An arginine, long and positively charged, sits in a loop just ahead of a run of hydrophobic residues in a BON domain-containing protein. That protein is the target here, and the binder is a nanobody (VHH). Nothing was measured in an experiment: the structures and the effects on binding are all computational predictions.

The target sequence: MVFKAATFHGTELYLESEQARRSALESAVANALAVAGGIDASDVTVTAAGQEIRLDGSVATLQEVRRATAVAESIRGVRLVRNRIVVG

The starting nanobody: QVQLVESGGGLVQAEGSLRLSCLVSGDVFSINPIGWYRQAPGKQREFVARIYPGGDTEYADSVRGRFTISKDNSKKTLYLQMGSLQPEDTAVYYCRLYGVGEYWGQGTQVTVSS

Predicted starting complex, target first:
Amino acid sequence: MVFKAATFHGTELYLESEQARRSALESAVANALAVAGGIDASDVTVTAAGQEIRLDGSVATLQEVRRATAVAESIRGVRLVRNRIVVG
Amino acid sequence: QVQLVESGGGLVQAEGSLRLSCLVSGDVFSINPIGWYRQAPGKQREFVARIYPGGDTEYADSVRGRFTISKDNSKKTLYLQMGSLQPEDTAVYYCRLYGVGEYWGQGTQVTVSS
């Protein structure tokens, strides 16, 4: 985390706090996918926007596409999963 | 061998609704993104909507909120529910299957009268 001066009465600190929460959520989902059984998520990319998770990339089977959503939905703080993974 | 057959086009008055269908032959329907494009007279073909194997959707800004893409894997059929139609929506609508060469349907004409 880079030090930033507080310049607009907490607005800058709010933005940094939101970015930190998004990074933590992305990492939690990515780690869960990496260790989950039933999916090879090595080509899956996780992006957070607020409490929404978008999944991109590819897996080998349609079952794994569905598995990726289930895993991401299990993470505390995730409200919505947008699954854009393709089979390939 | 993959074939895509669109249907459901026609003439409709402004503010009307229409549902397009695209029947896909072959085993690749469930595992690839599939979507709709349209081409109006004198214009380039443009993206309308797409649905991914995992269920997520994307829409062109011009149709967001008025059109809904969906699919039925058991019937191998892609749908486009079009509401609040305007004359600017007049075009030939094409179904496209991604990821397996370039597969397009023959198109279905939608004409919206003012």

Residues are numbered sequentially along each chain, not by an antibody scheme. Each trial mutates the parent, the best nanobody so far, in its binding loops (CDRs).

What does S30→F in CDR1 do to the starting design? It is computed to be neutral, and the parent stays. A small polar side chain becomes a large aromatic one, but neither version can be placed reliably on the target, so there are no contacts to compare.

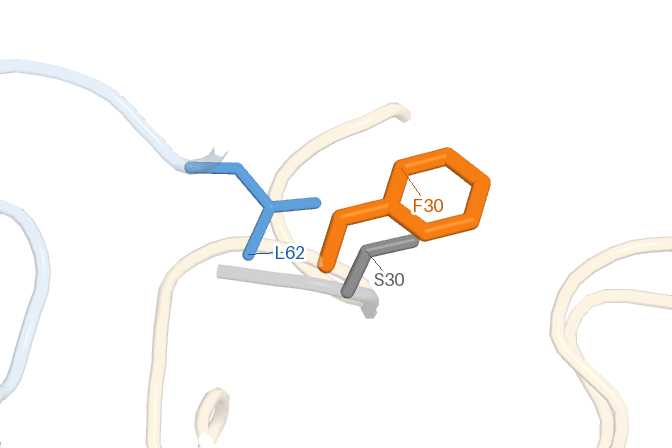
S30→F is shown with target L62, with the old side chain in gray, the new one in orange and the target's residues in blue. Each close-up shows one of several predicted models, with close polar atoms joined by dashes; the text goes by what most predictions agree on, which may be fewer bonds.

How does D56→I + T57→V in CDR2 fare? The variant is a poorer predicted binder and is dropped. Together the mutations trade a negative charge and a hydroxyl for branched hydrocarbon. With no dependable binding mode before or after, contacts cannot explain the decline.

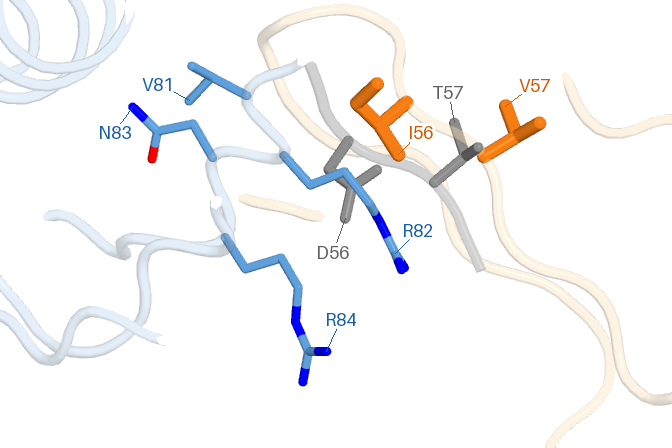
D56→I + T57→V is shown with target V81, R82, N83 and R84.

What about G54→R, also in CDR2? This mutation is computed to be unfavorable, so G54 remains. Glycine allows backbone shapes that arginine adopts less readily, which might matter in a turn, but that is a guess, since neither design has a settled position on the target.

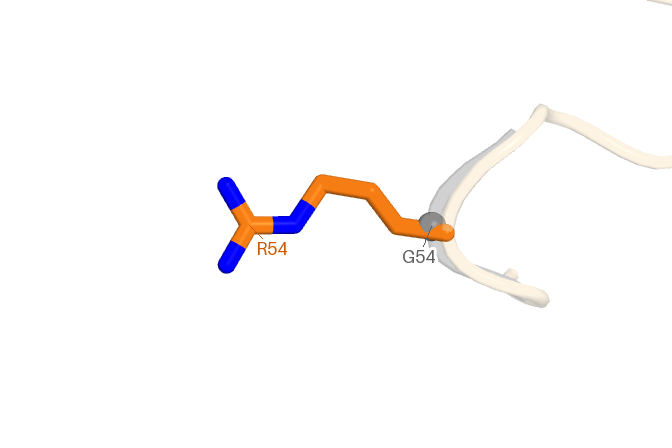
G54→R is shown with the old binder laid onto the new pose and no target residue close enough to draw.

Does V100→M in CDR3 change anything? Predicted binding is about the same, and the starting design is still the parent. One hydrophobic side chain replaces another, longer and more flexible this time, and the nanobody's placement remains uncertain.

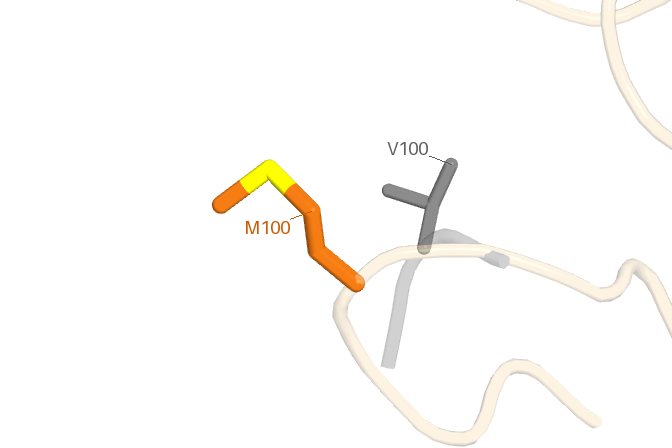
V100→M is shown with no target residue near enough to draw.

What follows from Y52→W + E58→Q in CDR2? The pair is computed to be favorable, and this design becomes the parent. A well-defined complex now appears. Binder W52 lies against target R84, the loop arginine, and makes a hydrogen bond to its backbone, while binder Q58 just grazes the same residue.

Tryptophan offers a broad ring face that suits arginine, and removing the charge at 58 may also alter how the loop settles. Because the mutations arrive together, neither can take the credit alone.

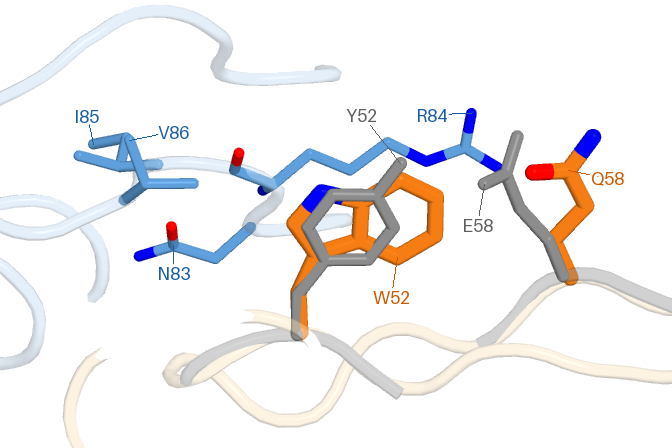
Y52→W + E58→Q is shown with target N83, R84, I85 and V86.

How does the new parent respond to I31→F in CDR1? The result is a better predicted binder, and F31 is carried forward. Either residue at binder position 31 rests against target V87 and shares a backbone-to-backbone hydrogen bond with it. That bond needs no particular side chain, so the gain may come from the larger ring covering the hydrophobic valine more fully, though the contacts themselves show no difference.

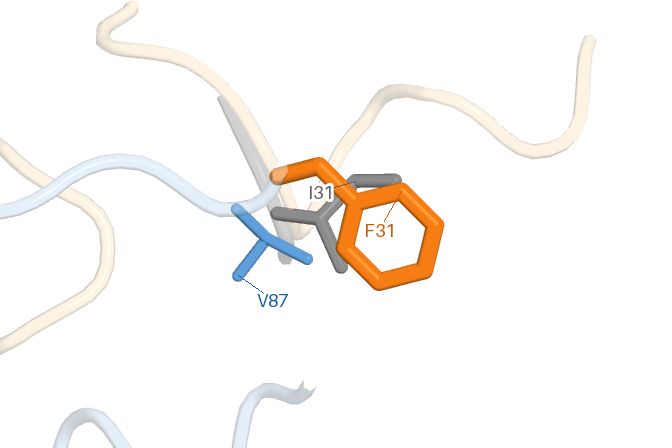
I31→F is shown with target V87.

What happens with F31→I + W52→F, one mutation in CDR1 and one in CDR2? The combination is computed to be strongly unfavorable and is discarded. In the parent, F31 holds target V87 and W52 lies on target R84, whereas the variant has no reliable placement.

I31 has already supported a defined complex in a design that differs from this one only by having W52, so the loss of placement points to F52. Phenylalanine's smaller ring, which also lacks a hydrogen bond donor, may be an inadequate partner for the arginine.

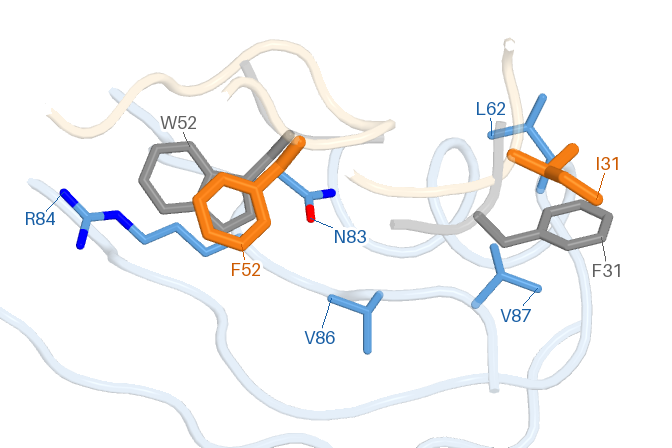
F31→I + W52→F is shown with target L62, N83, R84, V86 and V87.

What is the effect of N32→L in CDR1? It gives a far poorer predicted binder, so N32 stays. Binder N32 has no consistent contact with the target in the parent, yet with leucine there the defined complex disappears. Direct contacts do not explain this. Asparagine's polar amide may help shape CDR1 and so position the neighboring F31.

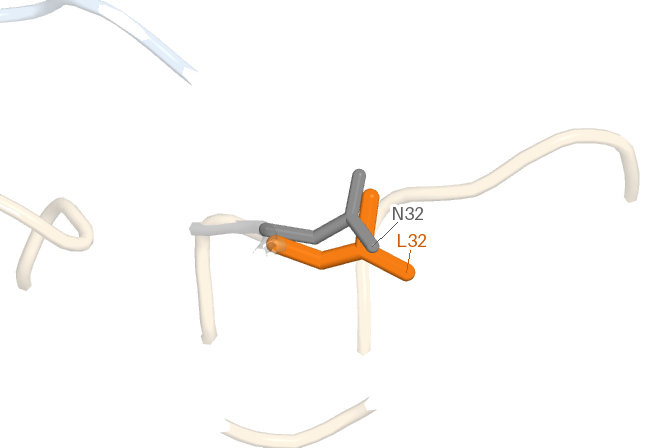
N32→L is shown with the variant laid onto the earlier design's pose and no target residue close enough to draw.

Where does F31→I + P53→E, spanning CDR1 and CDR2, lead? The variant is a much poorer predicted binder, and the parent is kept. Binder P53 sits against target V86, next to where F31 meets V87, and after the mutations no trustworthy binding mode remains.

Since I31 is compatible with a defined complex when P53 is present, E53 is the likely cause of that loss. Glutamate would bring a charge to a hydrophobic valine and also remove proline's restraint on the loop.

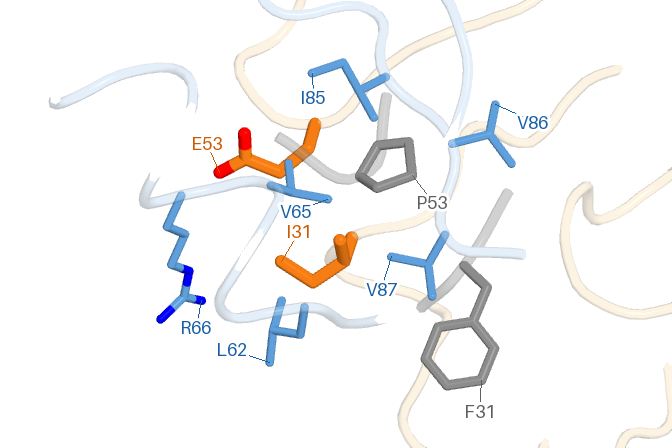
F31→I + P53→E is shown with target L62, V65, R66, I85, V86 and V87.

And F31→D on its own? It is computed to be highly unfavorable, and F31 is retained. The parent's packing and backbone hydrogen bond with target V87 give way to an uncertain placement. Aspartate could in principle make the same backbone bond, but its short, charged side chain is costly to strip of water beside a valine. Isoleucine and phenylalanine, both nonpolar, avoid that cost.

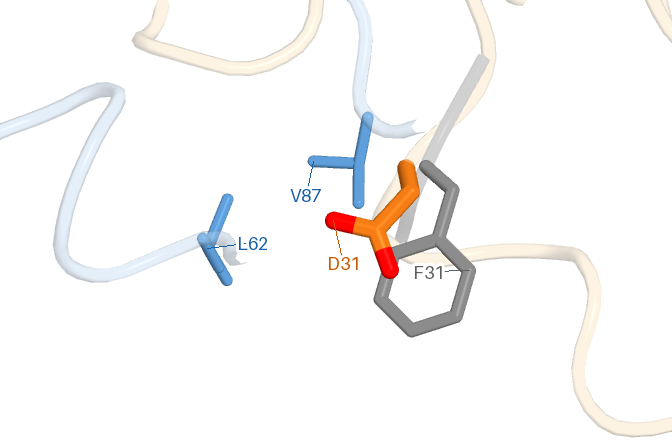
F31→D is shown with target L62 and V87, the variant laid onto the earlier design's pose.

How does D56→Q in CDR2 compare with the parent? It is a far poorer predicted binder and is set aside. Binder D56 nestles against target R82 and R84 and forms salt bridges with them, while the glutamine variant cannot be placed with confidence. Glutamine is still polar but is longer and uncharged, which suggests that these arginines need a negative partner.

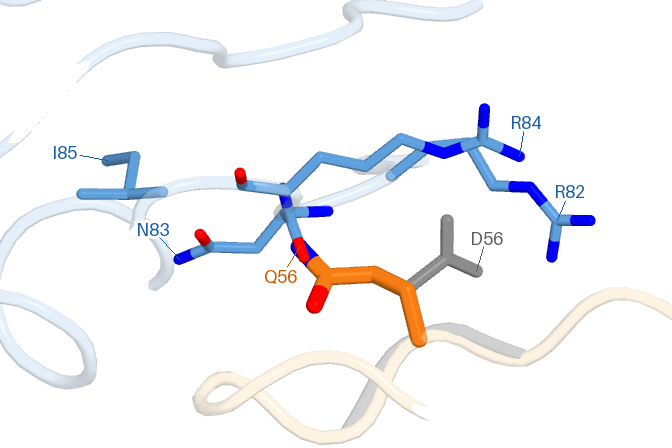
D56→Q is shown with target R82, N83, R84 and I85, the variant laid onto the earlier design's pose.

What does V100→R do in CDR3? The mutation is computed to be favorable and joins the parent. Neither valine nor arginine at this binder position keeps in steady touch with the target, so contacts leave the gain unexplained. A charged side chain may simply suit a position facing water better than a hydrophobic one does.

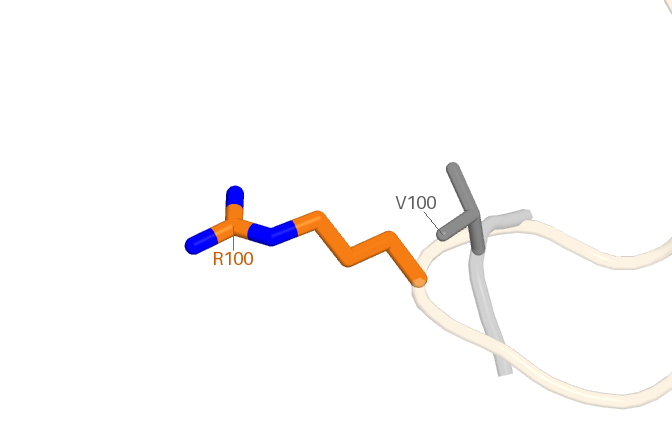
V100→R is shown with no target residue within drawing range.

With R100 in place, what does F31→I do alone? It yields a poorer predicted binder, so F31 stays. Binder I31 preserves both the backbone hydrogen bond and the packing with target V87. This agrees with the earlier comparison in the opposite direction: isoleucine can serve here, but the aromatic ring seems to fit better. The decline is also smaller than when W52→F or P53→E accompanies it, although the parent has since changed.

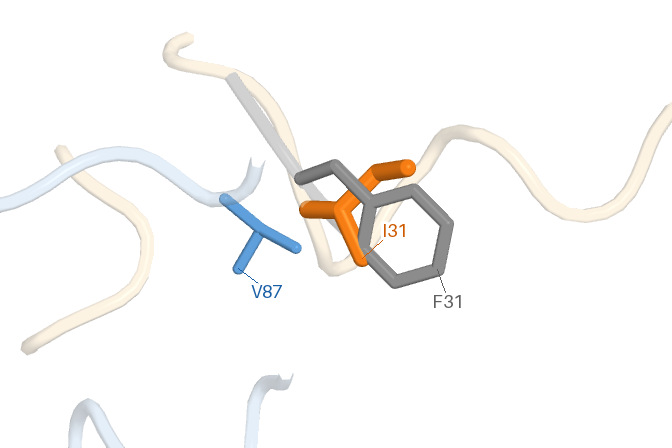
F31→I is shown with target V87.

What comes of S30→F + P33→A, both in CDR1? This variant is a better predicted binder and takes over as the parent. Where binder S30 only brushes target L62, F30 packs against it, a natural pairing of nonpolar side chains. Binder A33 keeps just a trace of proline's contact with target V86, but binder N32 now settles onto that valine.

The loop may be adjusting once proline's constraint is gone. S30→F alone is neutral in the starting design, which lacks a defined complex, so that trial cannot tell us how to divide the credit here.

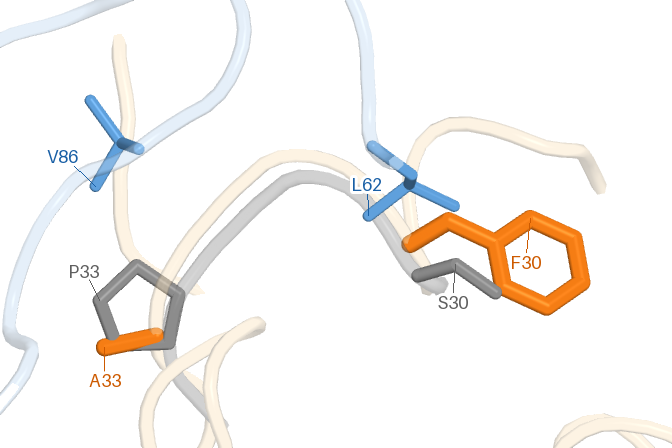
S30→F + P33→A is shown with target L62 and V86.

How does N32→D + D56→F, across CDR1 and CDR2, turn out? It is computed to be very unfavorable and is not kept. The parent has N32 against target V86 and D56 in salt bridges with target R82 and R84, and the variant has no clear binding mode. One mutation puts a charge beside a hydrophobic residue, and the other removes the charge that complements the arginines. Either could be responsible, or both.

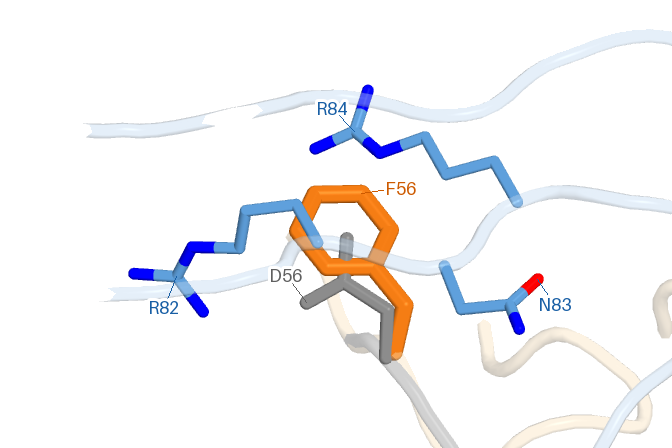
D56→F is shown with target R82, N83 and R84, the variant laid onto the earlier design's pose.

What about T57→E in CDR2? Predicted binding is essentially unchanged, and the parent keeps T57. The binder's threonine lightly touches target R84, and glutamate makes an equally faint contact with target R82. No salt bridge appears, so merely adding negative charge near the arginines seems to offer little.

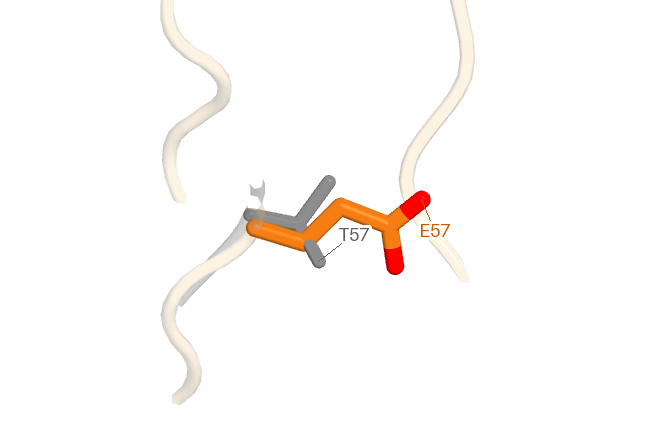
T57→E is shown with no target residue close enough to draw.

What is the result of D56→Y in the same loop? The variant is a much poorer predicted binder, and D56 remains. Aspartate's packing and salt bridges with target R82 and R84 are lost along with any reliable placement. Aromatic rings can stack on arginine, but tyrosine does not substitute here. Every replacement tried at 56 removes the negative charge, and every design carrying one fares worse, which supports charge pairing as the reason.

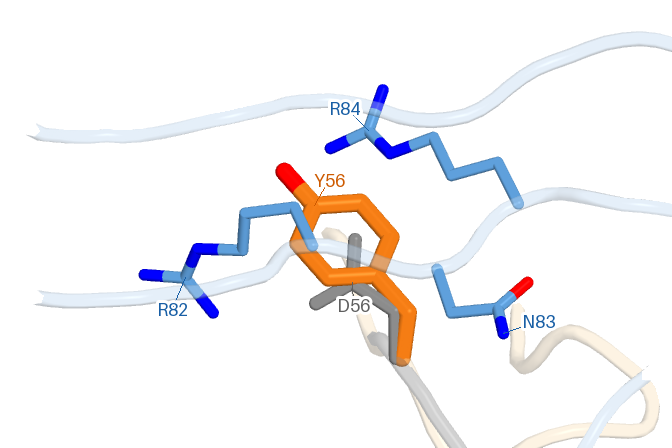
D56→Y is shown with target R82, N83 and R84, the variant laid onto the earlier design's pose.

How does F30→Y + W52→Y, in CDR1 and CDR2, perform? The pair is computed to be unfavorable, and the parent stands. Binder Y30 only skims target L62, where F30 packs against it, while Y52 still lies on target R84 as tryptophan does. Binder P53 gains packing with target V86, and binder Q58 with R84, but these do not make up the difference. The added hydroxyl may suit the leucine poorly, or the smaller ring at 52 may cover the arginine less well. This trial cannot separate the two.

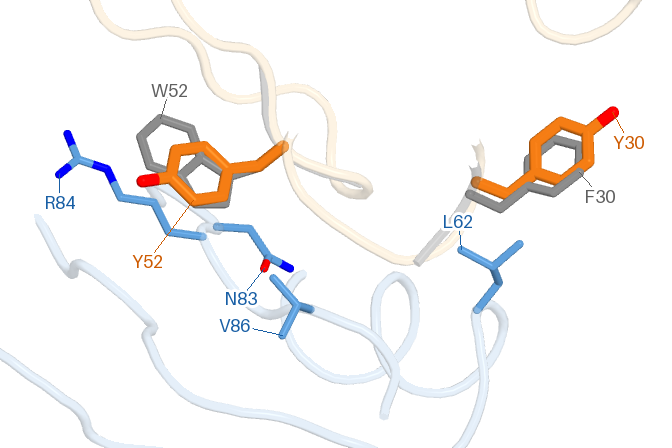
F30→Y + W52→Y is shown with target L62, N83, R84 and V86.

The best design overall carries S30→F + I31→F + P33→A + Y52→W + E58→Q + V100→R. It is a far better predicted binder than the starting nanobody, and its interface is modelled with confidence.

Its sequence: QVQLVESGGGLVQAEGSLRLSCLVSGDVFFFNAIGWYRQAPGKQREFVARIWPGGDTQYADSVRGRFTISKDNSKKTLYLQMGSLQPEDTAVYYCRLYGRGEYWGQGTQVTVSS

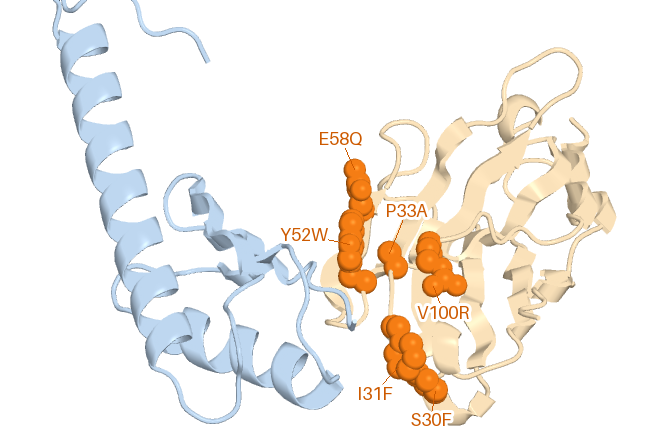
The whole final complex is shown with the target in pale blue, the binder in pale orange and the side chains that differ from the start as orange spheres.

Against this target, the predictions favor a binder that matches a hydrophobic patch with CDR1 and the nearby arginines with CDR2. In CDR1, that means nonpolar aromatic rings at 30 and 31, with F30 on target L62 and F31 on target V87, where the backbones also share a hydrogen bond. It also means a small neutral amide, N32, against target V86. In CDR2, they favor the broad ring of W52 on target R84 and the negative charge of D56 paired with target R82 and R84. Binder R100 is favored without an evident contact, while A33 and Q58 are supported only as members of pairs.

The predictions weigh most clearly against removing the charge at binder position 56, or placing aspartate at 31, leucine at 32, phenylalanine at 52 or glutamate at 53. More generally, they favor keeping acidic side chains away from the target's valines and putting them where they can form salt bridges with its arginines.